Designing a nanobody against a head-to-tail adaptor

A tryptophan near the end of the chain was the most distinctive residue of this site on the head-to-tail adaptor from Eubacteriales. The site also included a phenylalanine and a stretch rich in aspartate and arginine. All structures and binding effects described here were inferred by computation, and none was observed in an experiment.

Target sequence: MAYADYAFYSGTWHGTMPEADFDKWADRASLEIDRVTFDRAADAPDNMSKRLQLCCCALADQLEAWAALDAKTQAGAVASENVDGYSVSWRDGGTPAAMRADRQSVLSGICSDYLTYPENLMYTGVWRP

Starting nanobody (VHH): EVQLVESGGGLVQPGGSLRLSCAASGFTGKIGPMSWVRQAPGKGLEWIGTIGSRGRTQYNPSLKSLVTISRDNSKNTLYLQMNSLRAEDTATYYCAAEEYYTDSDSFRAMEYWGQGTTVTVSS

Predicted starting complex, target first:
């Protein structure tokens, strides 16, 4: 279940995605919120409810933006590939694992903007990953 | 009074497996994330992994392939399954848990630790 619905996204966040696209990205955003909060978000106090909704919307927009960028990058990469000297690495981005780690860091940063005040749902005490 | 009691430690041969338990009792609020942490003789604390109240886990990357953390919320019990044990896995294993209480406008969290259970990997 996503932490924000489309009514909040369109009416309060003023997001521009169609509902079907938002529903997809909101589900993935909500999994990221669960990950960085160690499932605390499901039991968060009411004073965190709006911040969870805002975070979900921010993450959804970020995920959609990356999907759009990836589509443009693939089209541009295909146009720039040398067929005879075949190379698949025309962009500075590193390995797929490194790209994934970098994007996870960005998502965690977005979560930090919303989910550490007034209550810190991302607390990692002595068990910091 | 909150108590976390680890059990299941002992002497195990190299290559063996062991399952540790941590029984939680005396909580008046919700039990949130629970963690396993170990301390080898003469070393600092090493985080093993953390499991959320709904079962989502995160692991120390260097231990991820060797351990599995689970919890049984109906028994308020945390488990650590360790496989292919080696001498360097000899340590005191601690359970830690967060207790929290929420109402409409407040969040209160307390972190508790058990006394530990000792695992010795030796012939």
């Amino acid at each position: 279940m996503a932490y924000a619905d489309y009514a909040f996204y369109s009416g309060t966040w003023h997001g521009t995605m169609p509902e079907a696209d938002f529903d997809k990205w909101a589900d993935r955003a909500s999994l990221e919120i669960d990950r960085v909060t160690f499932d605390r978000a499901a039991d968060a106090p009411d004073n965190m409810s709006k911040r969870l909704q805002l975070c979900c919307c921010a993450l959804a927009d970020q995920l959609e933006a990356w999907a759009a960028l990836d589509a443009k990058t693939q089209a541009g990469a295909v146009a720039s590939e040398n067929v005879d000297g075949y190379s698949v690495s025309w962009r500075d981005g590193g390995t797929p694992a490194a790209m994934r780690a970098d994007r996870q860091s960005v998502l965690s940063g977005i979560c930090s903007d919303y989910l550490t005040y007034p209550e810190n749902l991302m607390y990692t005490g002595v068990w910091r990953p | 009074e909150v108590q976390l009691v680890e059990s299941g430690g002992g002497l195990v041969q190299p290559g063996g497996s062991l399952r540790l338990s941590c029984a939680a009792s005396g909580f008046t609020g919700k039990i949130g994330p629970m963690s396993w942490v170990r301390q080898a003789p003469g070393k600092g604390l090493e985080w093993i992994g953390t499991i959320g109240s709904r079962g989502r886990t995160q692991y120390n990357p260097s231990l991820k392939s060797l351990v599995t953390i689970s919890r049984d919320n109906s028994k308020n019990t945390l488990y650590l399954q360790m496989n292919s044990l080696r001498a360097e896995d000899t340590a005191t294993y601690y359970c830690a848990a967060e207790e929290y209480y929420t109402d409409s406008d407040s969040f209160r969290a307390m972190e508790y630790w058990g006394q530990g259970t000792t695992v010795t990997v030796s012939s």

Residues were numbered sequentially along each chain, without an antibody numbering scheme. In the starting model, the binder's CDR2 lay against target R35, F38 and D39, while CDR3 reached target R40, D43, P45 and D46. Binder S35 and W47 met the target's tryptophan, W127. Each design was made by mutating the best binder so far, called the reference, and was compared with it.

1. T to Y at position 102 and D to L at position 105 reduced predicted binding. Binder T102 had rested against target P45, and binder D105 had grazed target N47. The mutant could not be placed on the target reliably, so no new contacts were available to explain the result.

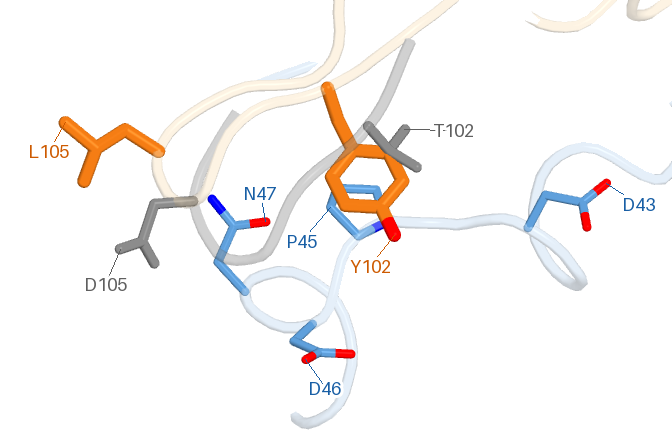
T to Y at 102 and D to L at 105 near target D43, P45, D46 and N47, with old side chains in gray, new ones in orange and target residues in blue. Here and below, any dashes link polar atoms that lie close in one sampled model; some don't hold up in repeat predictions, and the text doesn't count them.

2. With G to W at position 52 and T to I at position 102, the design was inferior by the score. Binder G52 had lightly touched target F38 and D39, and binder T102 had met target P45. Again no dependable pose emerged. Tryptophan may have been too bulky for a glycine's place, but either mutation could have been responsible.

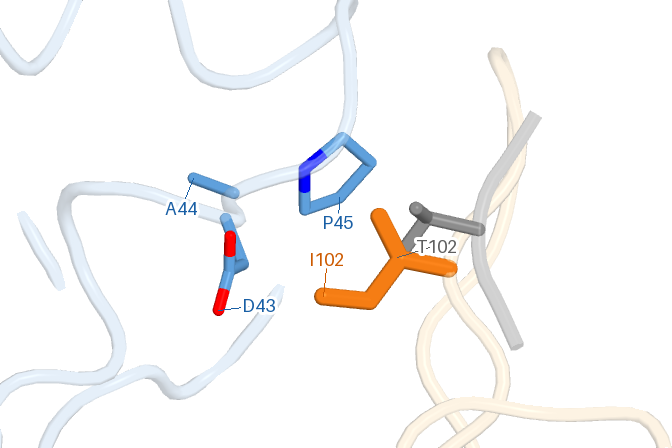
T to I at 102, with target D43, A44 and P45.

3. R to H at position 56 and F to Y at position 107 improved predicted binding. Binder H56 kept the arginine's contacts with target D34, R35 and D39 and added a side-chain hydrogen bond to D39. Binder Y107 lay against target P45 and E119, as the phenylalanine had. The added bond was a plausible cause, although the mutations were not tested apart. This design became the reference.

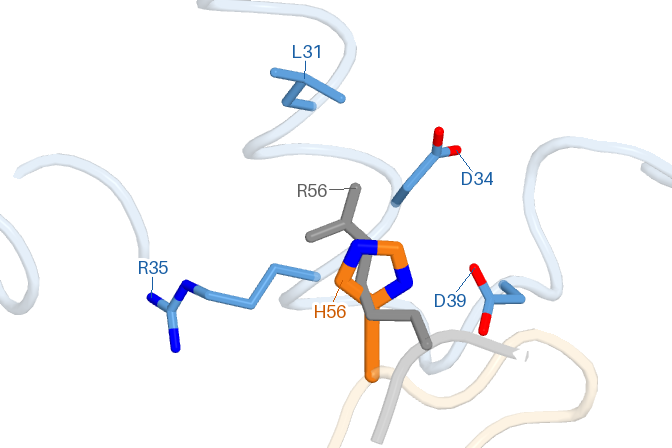
R to H at 56, with target L31, D34, R35 and D39.

4. H to S at position 56, together with R to Y at position 108, was superior by the score. Binder S56 gave up the histidine's packing but kept the backbone and side-chain hydrogen bonds to target D39, suggesting that a small hydroxyl side chain sufficed beside this carboxylate. Neither residue at binder position 108 made lasting contact with the target. The contacts left the gain unexplained, and both mutations were carried forward.

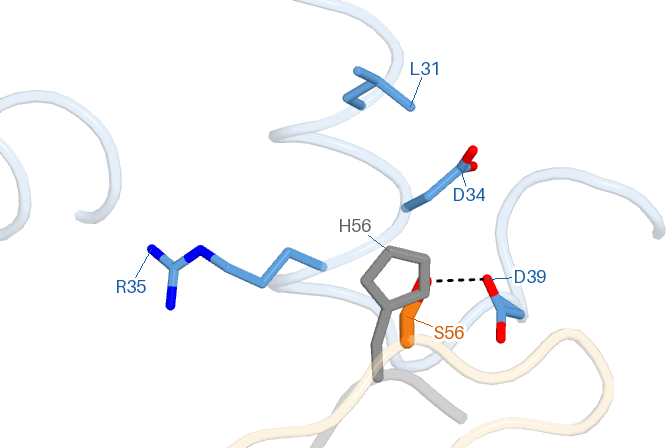
H to S at 56, beside target D34, R35 and D39.

5. E to D at position 98 and D to H at position 105 greatly reduced predicted binding. Binder E98 had formed a salt bridge with target R40, which the shorter aspartate probably could not reach. Binder position 105 lost its backbone hydrogen bond to target N47 and only brushed target E119. The whole binder shifted, also losing hydrogen bonds to target D43 and D46.

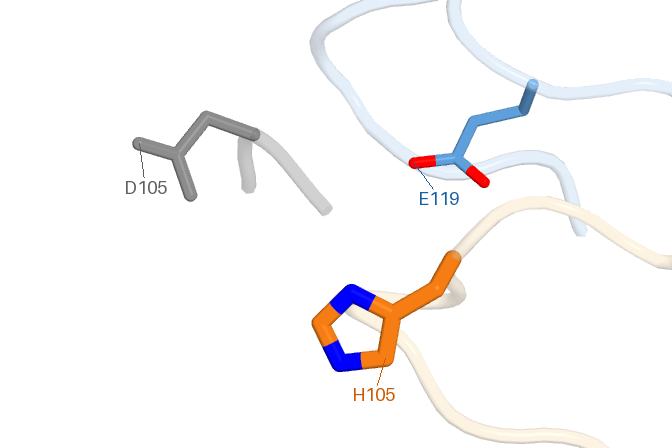
D to H at 105 near target E119, with the old binder laid onto the new pose.

6. The design with S to Y at position 35 and R to K at position 54 was inferior by the score. Binder Y35 met target G125 in place of W127. Binder K54 kept the backbone hydrogen bond to target D39 but lost contact with target A42, so preserving the charge did not preserve the fit. Either loss could have mattered.

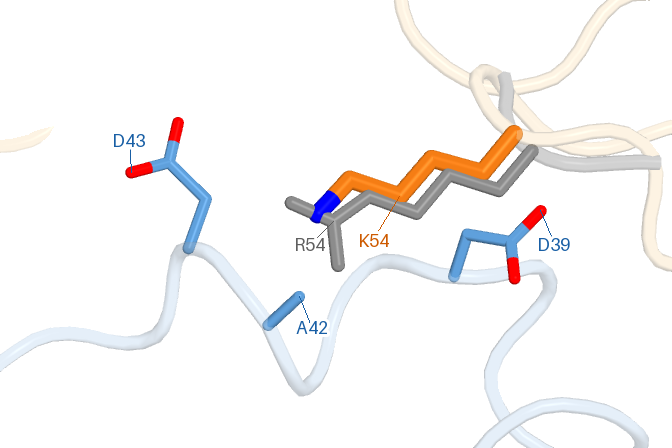
R to K at 54, with target D39, A42 and D43.

7. G to Y at position 29 improved predicted binding. Neither residue had a stable contact with the target. Elsewhere, binder W47 gained a hydrogen bond to the backbone of target W127, and binder Q58 gained one to target R128. Replacing a flexible glycine may have steadied CDR1, an indirect effect that the contacts could not establish. This design became the reference.

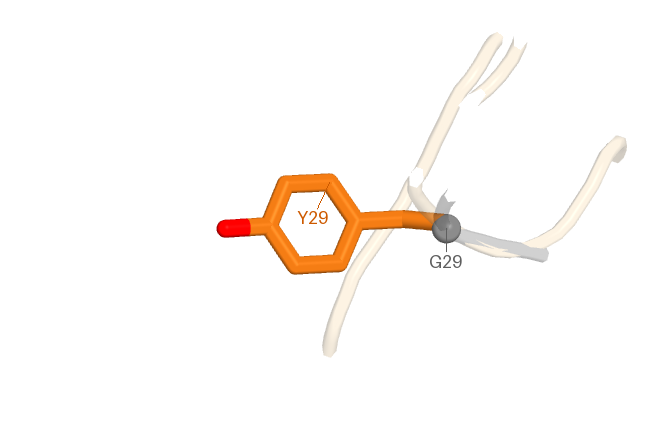
G to Y at 29, with no target residue close enough to be drawn.

8. Q to W at position 58 and S to D at position 106 gave a design far inferior by the score. Binder W58 lay against target R35, V36 and F38 but lacked the glutamine's hydrogen bonds to target R35 and R128. Binder D106 put a negative charge near target E119, which the serine had only skimmed. Contacts with target W127 were also lost. Both missing bonds and repulsion were plausible causes.

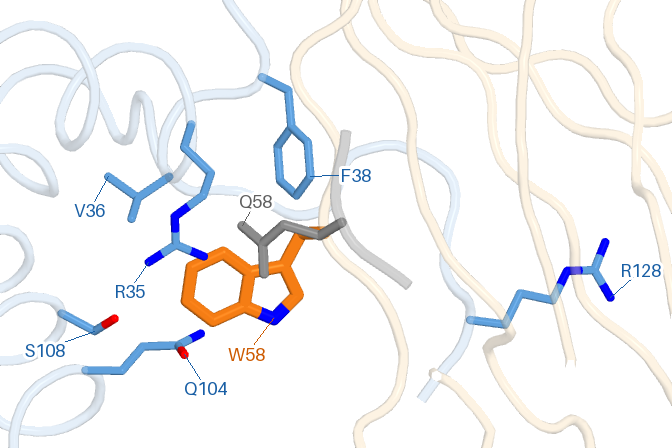
Q to W at 58, with target R35, V36, F38 and R128.

9. After K to H at position 30 and D to V at position 103, predicted binding was reduced. The salt bridge from binder K30 to target D43 disappeared, probably because histidine is shorter and mostly uncharged. Binder V103 lost the aspartate's faint contact with target P45 and D46. The salt bridge seemed the larger loss, though it was not isolated.

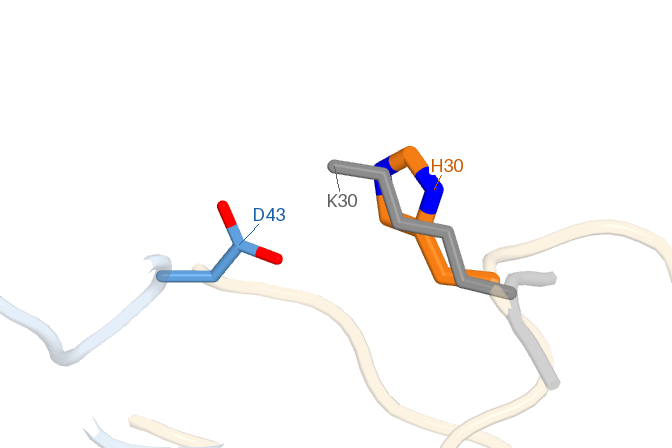
K to H at 30, beside target D43.

10. P to L at position 33, combined with S to N at position 56, was inferior by the score. Binder L33 kept the proline's contacts with target F38 and W127 but not with R40. Binder N56 retained the hydrogen bonds to target D39 and added packing, so suspicion fell more on the leucine.

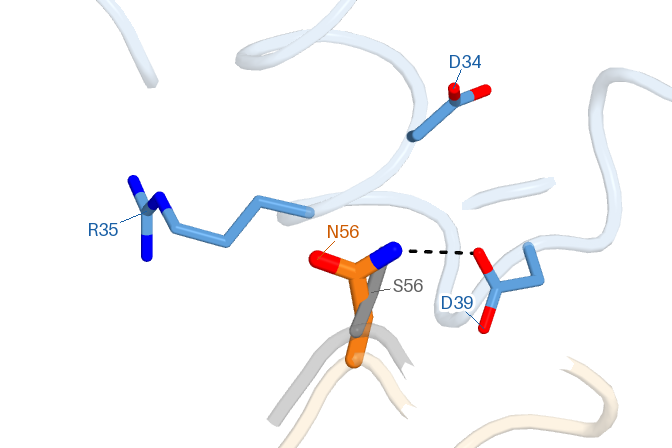
S to N at 56, with target D34, R35 and D39.

11. P to E at position 33 reduced predicted binding. Binder E33 formed a salt bridge with target R40 but gave up the proline's packing against target F38 and W127. Binder S35, W47 and T50 also lost contacts with that tryptophan. A new charge pair apparently did not repay the loss of nonpolar contact with the aromatic rings.

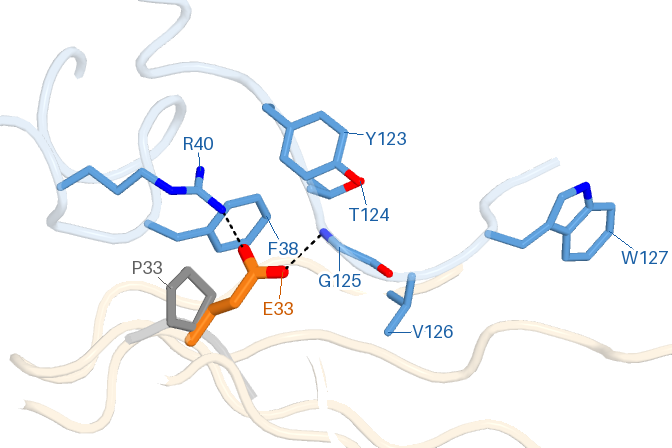
P to E at 33, with target F38, R40 and Y123 through W127.

12. With T to Y at position 102 and D to S at position 105, predicted binding was reduced. Binder Y102 leaned on target D43 and P45 but lacked the threonine's hydrogen bond to the D43 backbone. Binder positions 104 and 105 lost their backbone bonds along target D46 and N47, suggesting that this part of CDR3 had been pulled out of line.

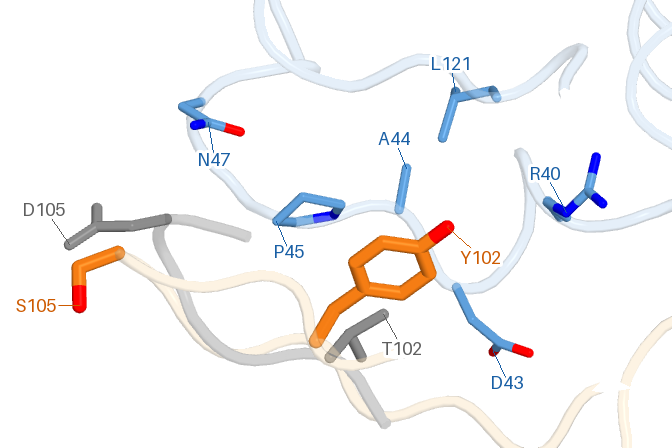
T to Y at 102 and D to S at 105, with target R40, D43, P45 and N47.

13. P to V at position 33 was inferior by the score. Binder V33 touched target F38 but no longer R40 or W127, and binder Q58 lost contacts with target R35. With leucine, glutamate and valine all in inferior designs, the shape of the proline ring appeared to matter beyond its nonpolar character.

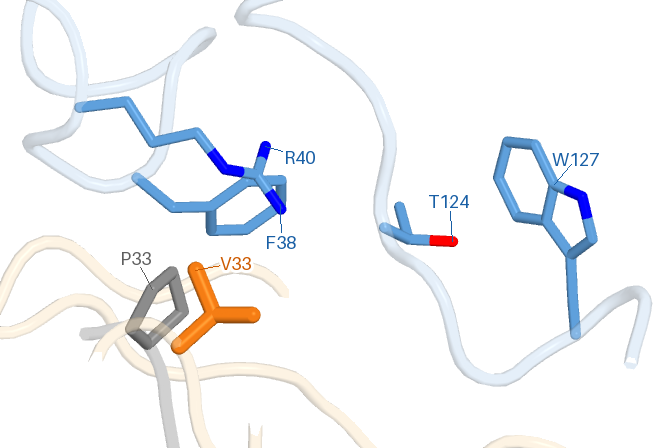
P to V at 33, with target F38, R40, T124 and W127.

14. S to Y at position 53 and D to L at position 103 sharply reduced predicted binding. Binder Y53, like the serine, only grazed target F38 and D39, while binder L103 lost the aspartate's light touch on target P45 and D46. The binder moved, giving up its salt bridge to target D43 and contacts with target W127. The local contacts did not reveal which mutation had moved it.

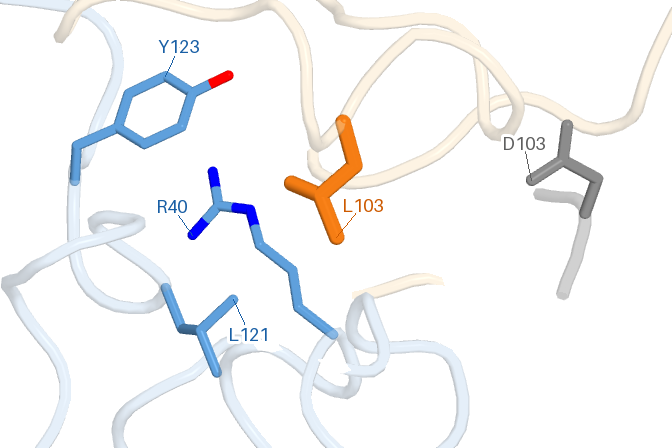
D to L at 103, with target R40, L121 and Y123 and the old binder laid onto the new pose.

15. Y to R at position 100 and E to N at position 111 left predicted binding essentially unchanged. Binder R100 lost the tyrosine's hydrogen bond to target D43 and approached the like charge of target R40. Binder N111 exchanged the glutamate's bond to target W127 for contact with target V126. New contacts, including a hydrogen bond from binder T50 to target W127, may have compensated. The reference was retained.

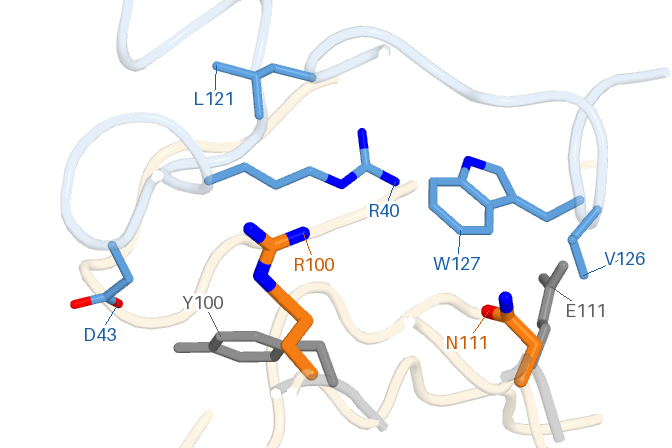
Y to R at 100 and E to N at 111, with target R40, D43, V126 and W127.

16. The design carrying G to N at position 52 and G to A at position 55 was far inferior by the score. Binder N52 engaged target F38 and D39 more closely than the glycine had, but binder position 55 lost its backbone hydrogen bond to D39. The pose shifted and contacts with target W127 were lost. The CDR2 turn may have needed glycine's small size or backbone freedom at one or both positions.

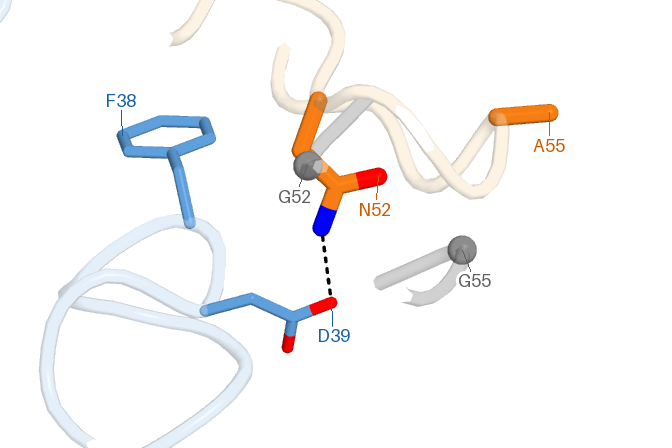
G to N at 52 and G to A at 55, beside target F38 and D39.

17. With A to V at position 96, predicted binding was about unchanged. Binder V96 just reached target W127, whereas the alanine had made no consistent contact. The hydrogen bonds gained in design 7 disappeared without evident cost, which cast doubt on them as the source of that improvement. The mutation was not kept.

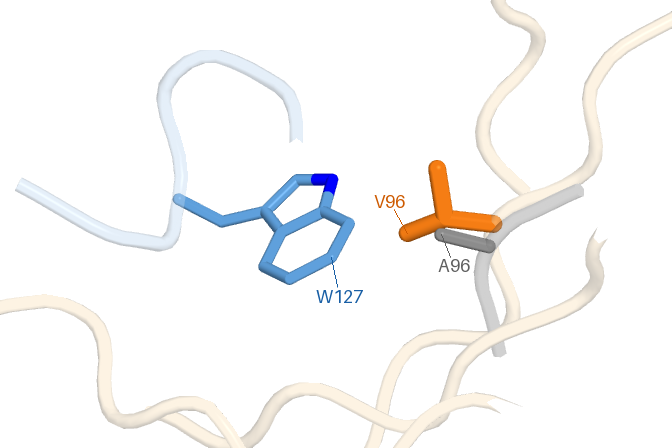
A to V at 96, beside target W127.

18. S to N at position 104 was roughly equivalent to the reference by the score. Binder N104 lost the serine's packing against target D46 but kept the backbone-to-backbone hydrogen bonds with target D46 and N47. Such bonds do not involve the side chain, which probably explained the tolerance. The reference stayed as it was.

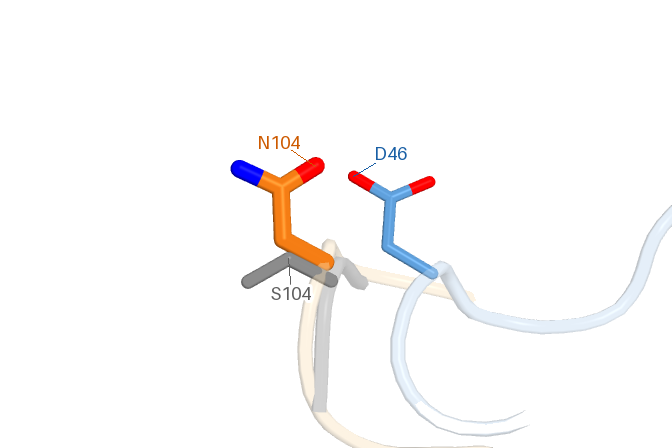
S to N at 104, beside target D46.

The best binder overall was design 7, far superior to the start by the score and modelled with a confident interface. Its net mutations were G to Y at position 29, R to S at position 56, F to Y at position 107 and R to Y at position 108.

Final sequence: EVQLVESGGGLVQPGGSLRLSCAASGFTYKIGPMSWVRQAPGKGLEWIGTIGSRGSTQYNPSLKSLVTISRDNSKNTLYLQMNSLRAEDTATYYCAAEEYYTDSDSYYAMEYWGQGTTVTVSS

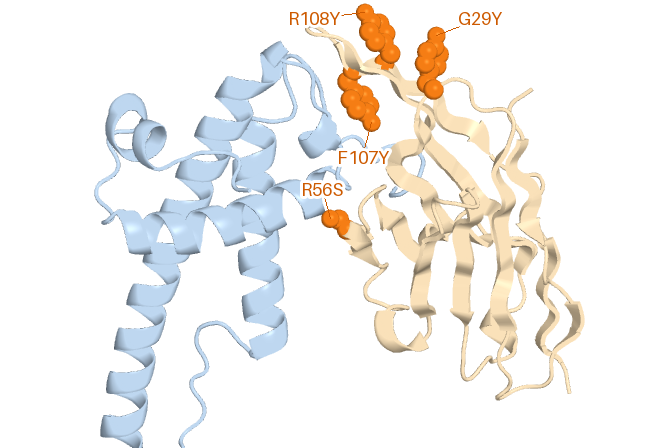
The whole final complex, with the target in pale blue, the binder in pale orange and side chains that differ from the start as orange spheres.

Against target F38 and W127, the predictions favored a proline at binder position 33, with binder S35, W47 and T50 also holding the tryptophan. For the charged stretch, they favored side chains long enough to form salt bridges: binder K30 for target D43 and binder E98 for target R40. Target D39 was best met by the CDR2 backbone and a small hydrogen-bonding residue at binder position 56, and target R35 by the amide of binder Q58. In CDR3, the favored designs kept T102, an aromatic ring at 107 against target P45 and E119, and a backbone running along target D46 and N47. The tyrosines at binder positions 29 and 108 were retained without steady contacts of their own.

The predictions disfavored replacing binder P33, even for a new salt bridge. On the weaker evidence of paired mutations, they also argued against shortening the salt-bridging side chains, adding bulk at binder positions 52, 53 or 55, replacing binder D103 or D105, and placing an acid beside target E119.